A proline in an exposed loop, with a phenylalanine beside it and helices nearby, marks this site on a BON domain protein from Planctomycetota. The binder is a nanobody, numbered sequentially along its chain. All structures and outcomes here come from computation rather than experiment.

Target: MIDSGFQDVLGQAKRMLMESPFSSLRNLELSQAGEQMRLRGSVDSFYLKQLAQETVRSATRGIDVVNEVSVQSKWK

Starting nanobody: QVQLVESGGGLVQAGASLRLSCAASGSITDSIGNAMGWYRQAPGKQRELVAAIELANDKPNYADSVKGRFTISRDRAKNMVYLQMNSLKPEDTAVYYCNFLGLSGGRVTNSWGQGTQVTVSS

Modelled complex:
Amino acid sequence: MIDSGFQDVLGQAKRMLMESPFSSLRNLELSQAGEQMRLRGSVDSFYLKQLAQETVRSATRGIDVVNEVSVQSKWK
Amino acid sequence: QVQLVESGGGLVQAGASLRLSCAASGSITDSIGNAMGWYRQAPGKQRELVAAIELANDKPNYADSVKGRFTISRDRAKNMVYLQMNSLKPEDTAVYYCNFLGLSGGRVTNSWGQGTQVTVSS
């Protein structure tokens, strides 16, 4: 159950991640998970995890985003 | 919120150098997750990241195509971001845009300057 509007939005969200000034966001994976989008990968702070989510949400226009990004702290 | 003004573009010959400046004003903080950077767009191509600097720690990163030739830097006191472009090639010809990306109150702020033209002739 895939429509072209969803794929267009997914493509736009992927592009926003690929344009990120943060290299770790450019390495994140965004994919379709049913009627939701799934964001996966790792970043080194909670703020970057939140930034990745909000970057995707700005393009997805109300499609649910499941944030599965792990935070891999290097400062401990 | 955030206003950005680029300057320093121009027409130069291959092998020359240019220094771009971006004056930033408005609600800019050095918070984790905030960054400034330079993007460029050549005719008929998609905009691409050139260089970025994280505002909390001044950590830079670069596109592979410019590593070793371009250097991003910042003057915190003047709220300026610079791009030193050395060994310019015709392939560097583009409009260069300054960008601010930040997260405040759960909202992304993504601000762009007007752009400055860089033309590199052979």

The nanobody starts with residues from its framework and all three binding loops (CDRs) gathered around the target's Pro21 and Phe22, while CDR3 also reaches the helix carrying Gln50, Leu51 and Glu54. Each candidate swaps nanobody residues and is compared with the working design, the best so far.

Are A52V and N61Q together affinity-enhancing, affinity-reducing or affinity-neutral?

Prediction: Affinity-reducing. In the nanobody's CDR2, Ala52 rests against the target's Pro21, while Asn61 hydrogen-bonds to that proline's backbone and to Arg26. The candidate has no reliable pose. Both side chains grow, so crowding is plausible, but neither swap can be singled out.

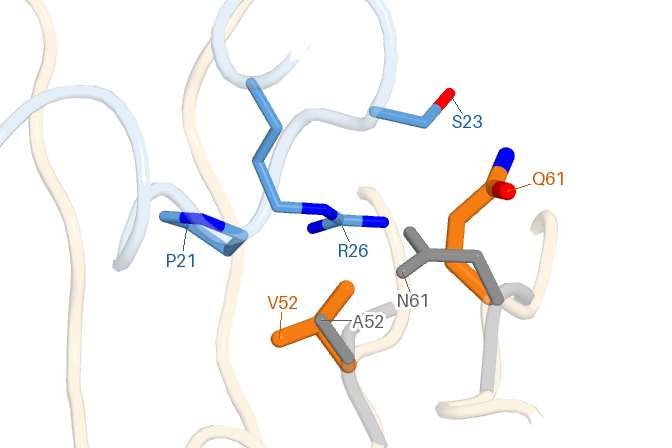
N61Q and A52V near target Pro21, Ser23 and Arg26, with old side chains gray, new ones orange and target residues blue. Only one of the repeated predictions is pictured each time, with dashes for its possible hydrogen bonds; the text counts only contacts that most of the models share.

After N61D, how well does this nanobody bind?

Prediction: Probably less well than before. No convincing complex emerges. Aspartate might seem a good partner for the target's Arg26, but it lacks the amide group that can donate a hydrogen bond to Pro21's backbone carbonyl, which may matter more in this pose.

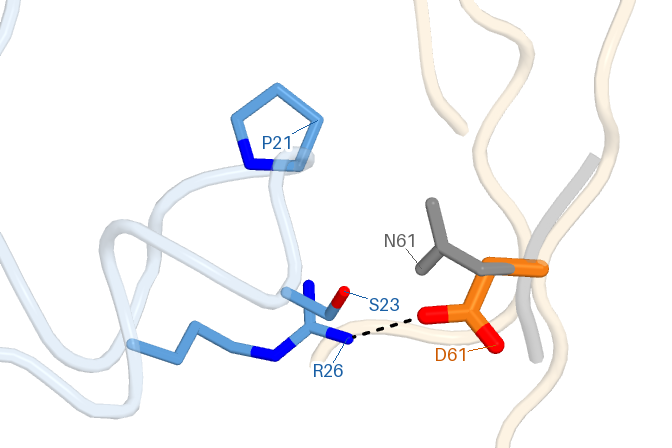
N61D beside target Pro21, Ser23 and Arg26.

Which way does affinity move with V108S?

Prediction: It stays about level. Val108 in CDR3 packs against the target's Glu54. Serine keeps that contact and adds a hydrogen bond to it, but the nanobody adopts a different pose with no net gain. The swap is not kept.

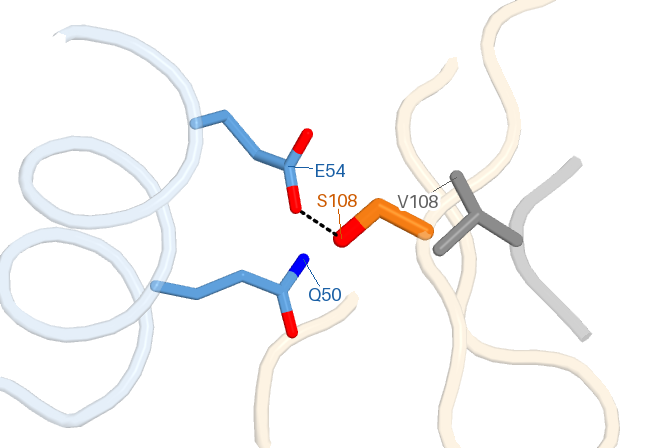
V108S with target Gln50 and Glu54.

Is the candidate with G33R, A52I and L103R better, worse or a tie?

Prediction: Worse. Gly33 in CDR1 only grazes the target's Phe22 and Leu51, Ala52 meets Pro21, and Leu103 in CDR3 lies along Gln50, Leu51 and Glu54. The candidate's placement is uncertain. Added bulk and charge could suit these largely nonpolar contacts poorly.

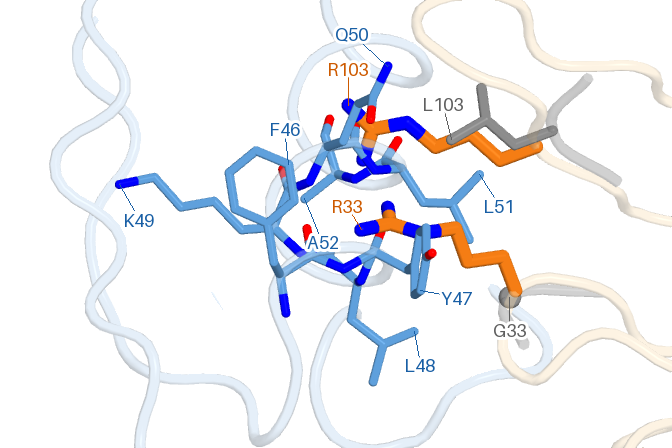
L103R and G33R near target Tyr47, Gln50 and Leu51.

Choose one label for I32F, A52E and L103V together: beneficial, detrimental or neutral.

Prediction: Detrimental. Ile32 in CDR1 packs against the target's Tyr47 in the working design, but this candidate has no dependable pose. A charge beside the target's Pro21, or a shorter reach from position 103 to the helix, could be responsible.

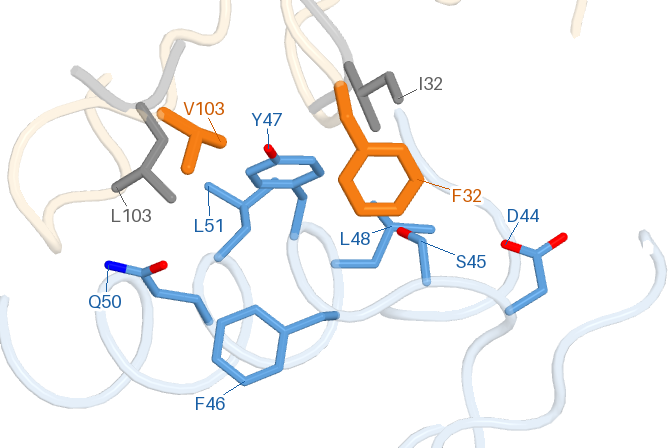
L103V and I32F near target Tyr47, Gln50 and Leu51.

Categorise G33N, L101D and V108S together: affinity-enhancing, affinity-reducing or affinity-neutral.

Prediction: Affinity-reducing. Leu101 in CDR3 bridges the target's Pro21 and Leu51, and the candidate cannot be placed with confidence. Since V108S is tolerated alone, suspicion falls on the charge at 101 or the loss of glycine at 33.

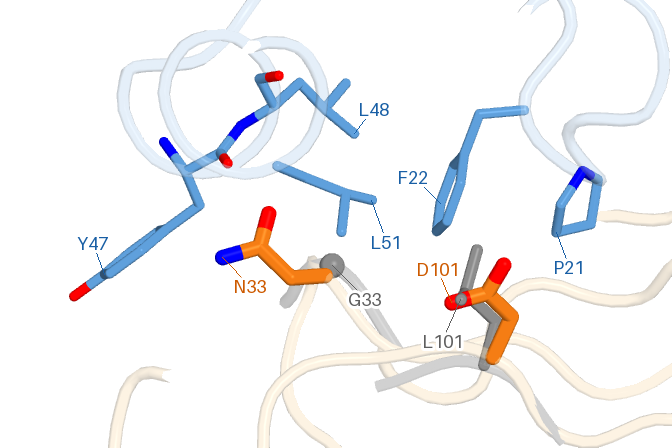
L101D and G33N near target Pro21, Phe22 and Leu51.

After N34L and N61T, how well does the nanobody bind?

Prediction: Probably less well than before. Asn34 in CDR1 merely brushes the target's Phe22, whereas Asn61 bonds to both Pro21 and Arg26. No trustworthy pose results. The shorter threonine may not span both partners, though N34L could also contribute.

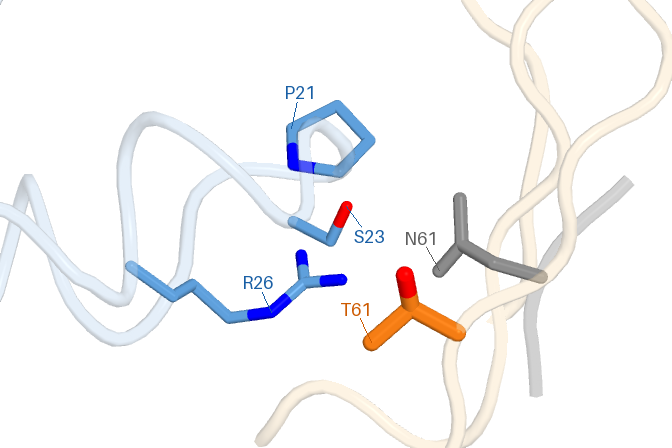
N61T beside target Pro21, Ser23 and Arg26.

Which direction does affinity take with A35I, L101H and G106K?

Prediction: Downward. Ala35 in CDR1 fits against the target's Pro21 and Phe22, next to Leu101's contact, while Gly106 in CDR3 skims Gln50 and Glu54. The candidate finds no clear pose. Isoleucine may crowd the loop and histidine may be too polar, but the effects cannot be separated.

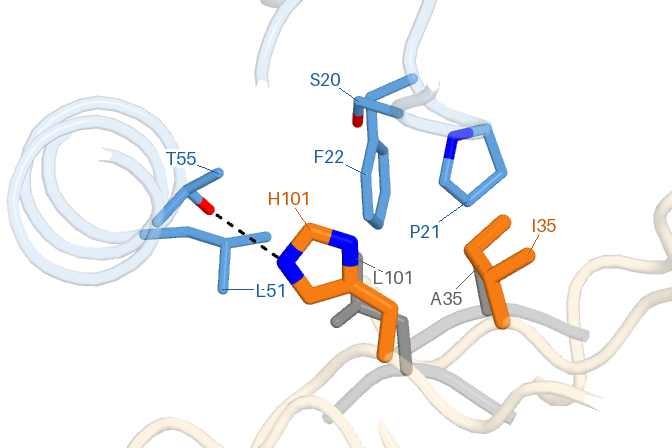
L101H and A35I near target Pro21, Phe22 and Leu51.

Tag the candidate with N61D, L101E and V108Y: better, worse or tie.

Prediction: Tie. The nanobody docks differently, and all three positions change partners. Asp61 packs against the target's Phe46 and forms a salt bridge with Lys49. Glu101 hydrogen-bonds to Ser45 and touches Tyr47, while Tyr108 meets Phe22 and Tyr47. The acids seem to be accommodated by leaving the proline, and the working design stands.

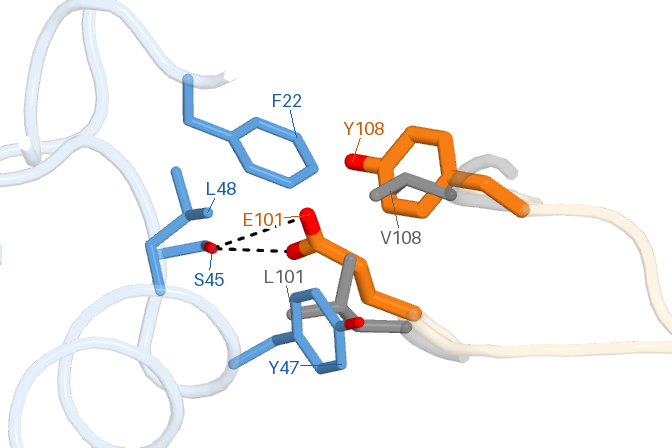
L101E and V108Y with target Phe22, Ser45 and Tyr47.

Are I32V, A35P and L101W together beneficial, detrimental or neutral?

Prediction: Detrimental. These swaps alter the nanobody's contacts with the target's Tyr47, Pro21, Phe22 and Leu51, leaving no credible pose. Proline could distort the backbone at 35, or tryptophan could be too large at 101. Neither is tested alone.

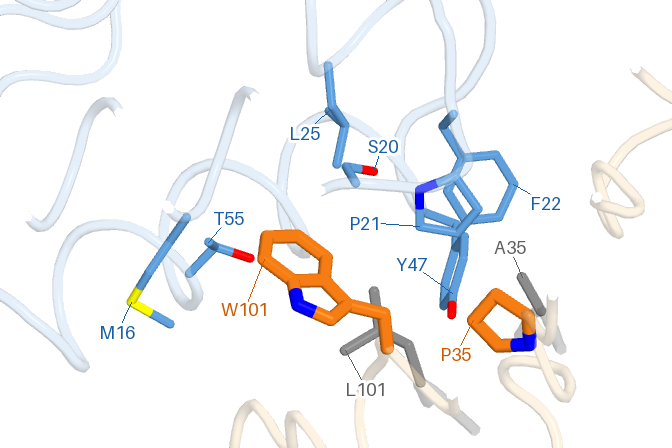
L101W and A35P near target Pro21, Phe22 and Thr55.

Categorise I32V with N61I: affinity-enhancing, affinity-reducing or affinity-neutral.

Prediction: Affinity-reducing. The pose is again unresolved. Valine trims the side chain touching the target's Tyr47, and isoleucine at 61 cannot reproduce asparagine's hydrogen bonds to Pro21 and Arg26. The latter looks the likelier cost.

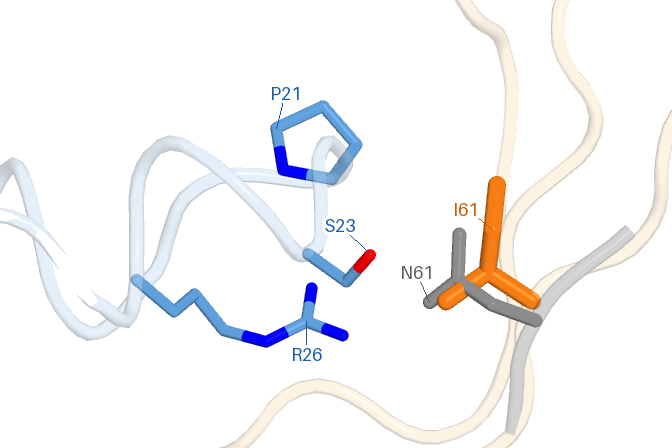
N61I beside target Pro21, Ser23 and Arg26.

After N61V, how well does the nanobody bind?

Prediction: Probably less well than before. This swap alone removes a reliable pose. With the aspartate result, it suggests that this arrangement depends on an amide at 61 that can both donate and accept hydrogen bonds.

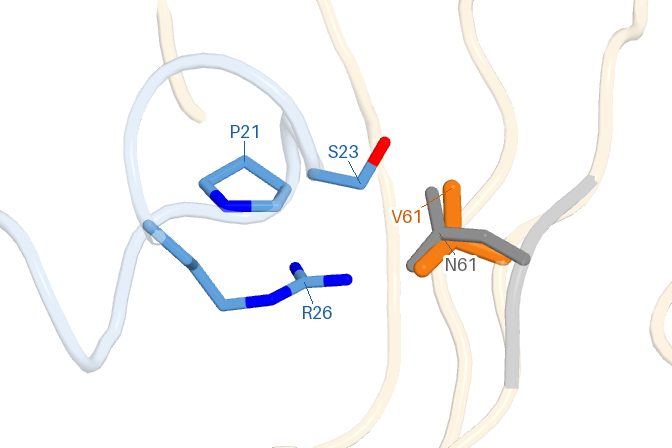
N61V beside target Pro21, Ser23 and Arg26.

Which way does affinity move with L101D alone?

Prediction: Downward. No well-defined complex forms. Leucine lies between the target's nonpolar Pro21 and Leu51, where a carboxylate would probably shed water without finding a partner. That fits the earlier Glu101, which appears only in a different pose.

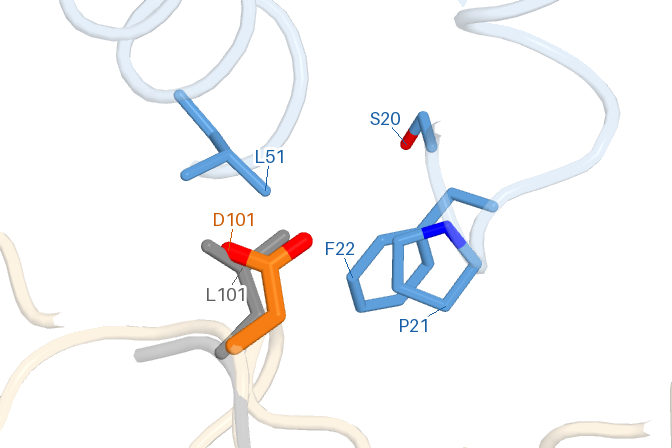
L101D near target Pro21, Phe22 and Leu51.

Tag the candidate with N34R, E54T and V108T: better, worse or tie.

Prediction: Worse. The nanobody's own Glu54, in CDR2, packs against the target's Phe22, which Asn34 also brushes, while Val108 meets the target's Glu54. The candidate's pose is doubtful. Altering both neighbours of Phe22 may be the problem, but the contacts do not settle it.

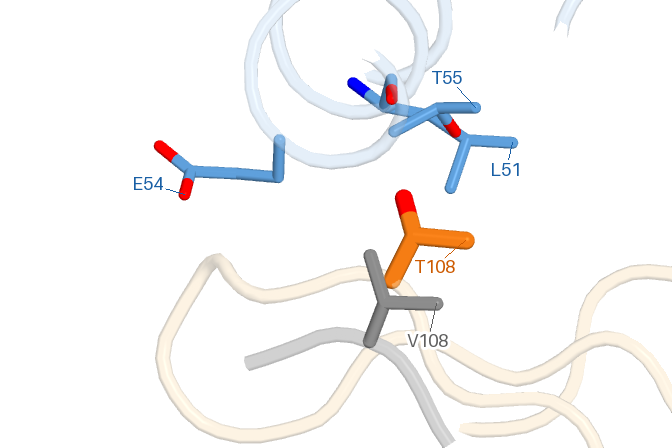
V108T near target Leu51, Glu54 and Thr55.

Choose one label for N34G: beneficial, detrimental or neutral.

Prediction: Beneficial. Where Asn34 hardly touches the target's Phe22, Gly34 hydrogen-bonds through its backbone to Tyr47. The nanobody's Ser31 and the backbone of Leu103 also bond to that tyrosine, and Leu103 packs against it, while Ile32 loses its contact. Glycine's flexibility may let CDR1 resettle around the ring. This becomes the working design.

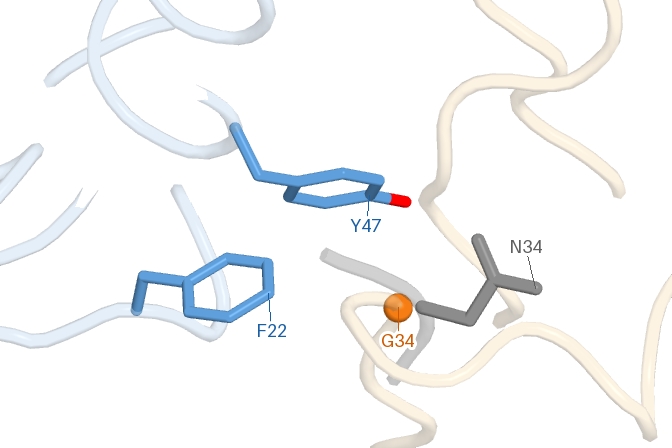
N34G with target Phe22 and Tyr47.

Are I32R and L101Y together affinity-enhancing, affinity-reducing or affinity-neutral?

Prediction: Affinity-enhancing. Position 32 has no lasting target contact before or after. Tyr101 keeps leucine's contacts with the target's Pro21 and Leu51, adds Phe22, Leu25 and Thr55, and hydrogen-bonds to Thr55. Its ring appears to fill the space between loop and helix more fully, making it the likelier contributor, though it is not tested alone. Both swaps carry forward.

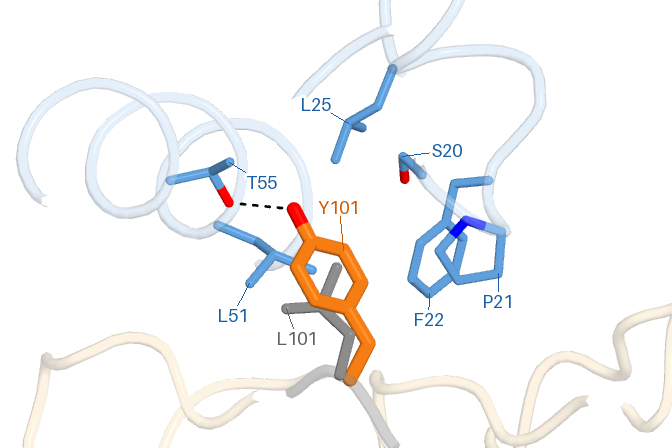
L101Y with target Pro21, Phe22, Leu25, Leu51 and Thr55.

After G34N, L103W and V108I, how well does the nanobody bind?

Prediction: Probably better than before. Trp103 covers the target's Tyr47, Gln50, Leu51 and Glu54 as leucine does, though without the backbone bond to Tyr47. Ile108 extends valine's contact with the target's Glu54 to Leu51 and Thr55. Position 34, in only faint contact by now, returns to asparagine and brushes Phe22.

Elsewhere, the nanobody's Arg32, Tyr39 and Leu49 gain packing against the target's Tyr47, Glu19 and Arg26 respectively, while Tyr101 loses Leu25. Fuller coverage of the helix plausibly explains the gain, but no single swap can take the credit. All three are kept.

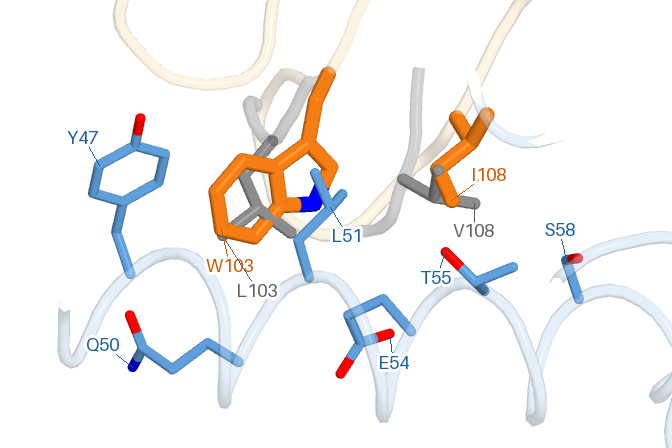
L103W and V108I with target Tyr47, Gln50, Leu51, Glu54 and Thr55.

This last candidate is the best overall. It differs from the start by I32R, L101Y, L103W and V108I, and is predicted to bind far better, with a confidently modelled interface.

Final nanobody: QVQLVESGGGLVQAGASLRLSCAASGSITDSRGNAMGWYRQAPGKQRELVAAIELANDKPNYADSVKGRFTISRDRAKNMVYLQMNSLKPEDTAVYYCNFYGWSGGRITNSWGQGTQVTVSS

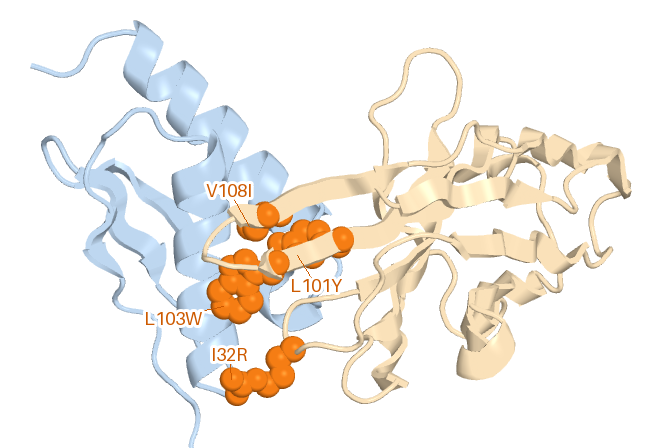
The final complex, with the target pale blue, the nanobody pale orange and side chains that differ from the start as orange spheres.

At the target's loop, the predictions favor a close fit and precise hydrogen bonds. Keep the nanobody's Asn61, which links the Pro21 backbone to Arg26, and the small Ala35 and Ala52 against the proline. Every candidate replacing either alanine fares worse, though always with other swaps present. The nanobody's Glu54 packs against Phe22, and its framework residues Tyr39 and Leu49 meet Glu19 and Arg26.

Along the target's helix, the predictions favor large aromatic or nonpolar side chains in CDR3: tyrosine at 101 joining Pro21 and Phe22 to Leu51, tryptophan at 103 stretching from Tyr47 to Glu54, and isoleucine at 108 over Leu51, Glu54 and Thr55. The target's Tyr47 also accepts contacts from CDR1, finally from Arg32, and glycine at 34 helps at one stage without being required in the end.

The predictions argue against replacing Asn61, enlarging the alanines or putting an acid at 101. Acids at 61 and 101 break even only when the nanobody docks another way.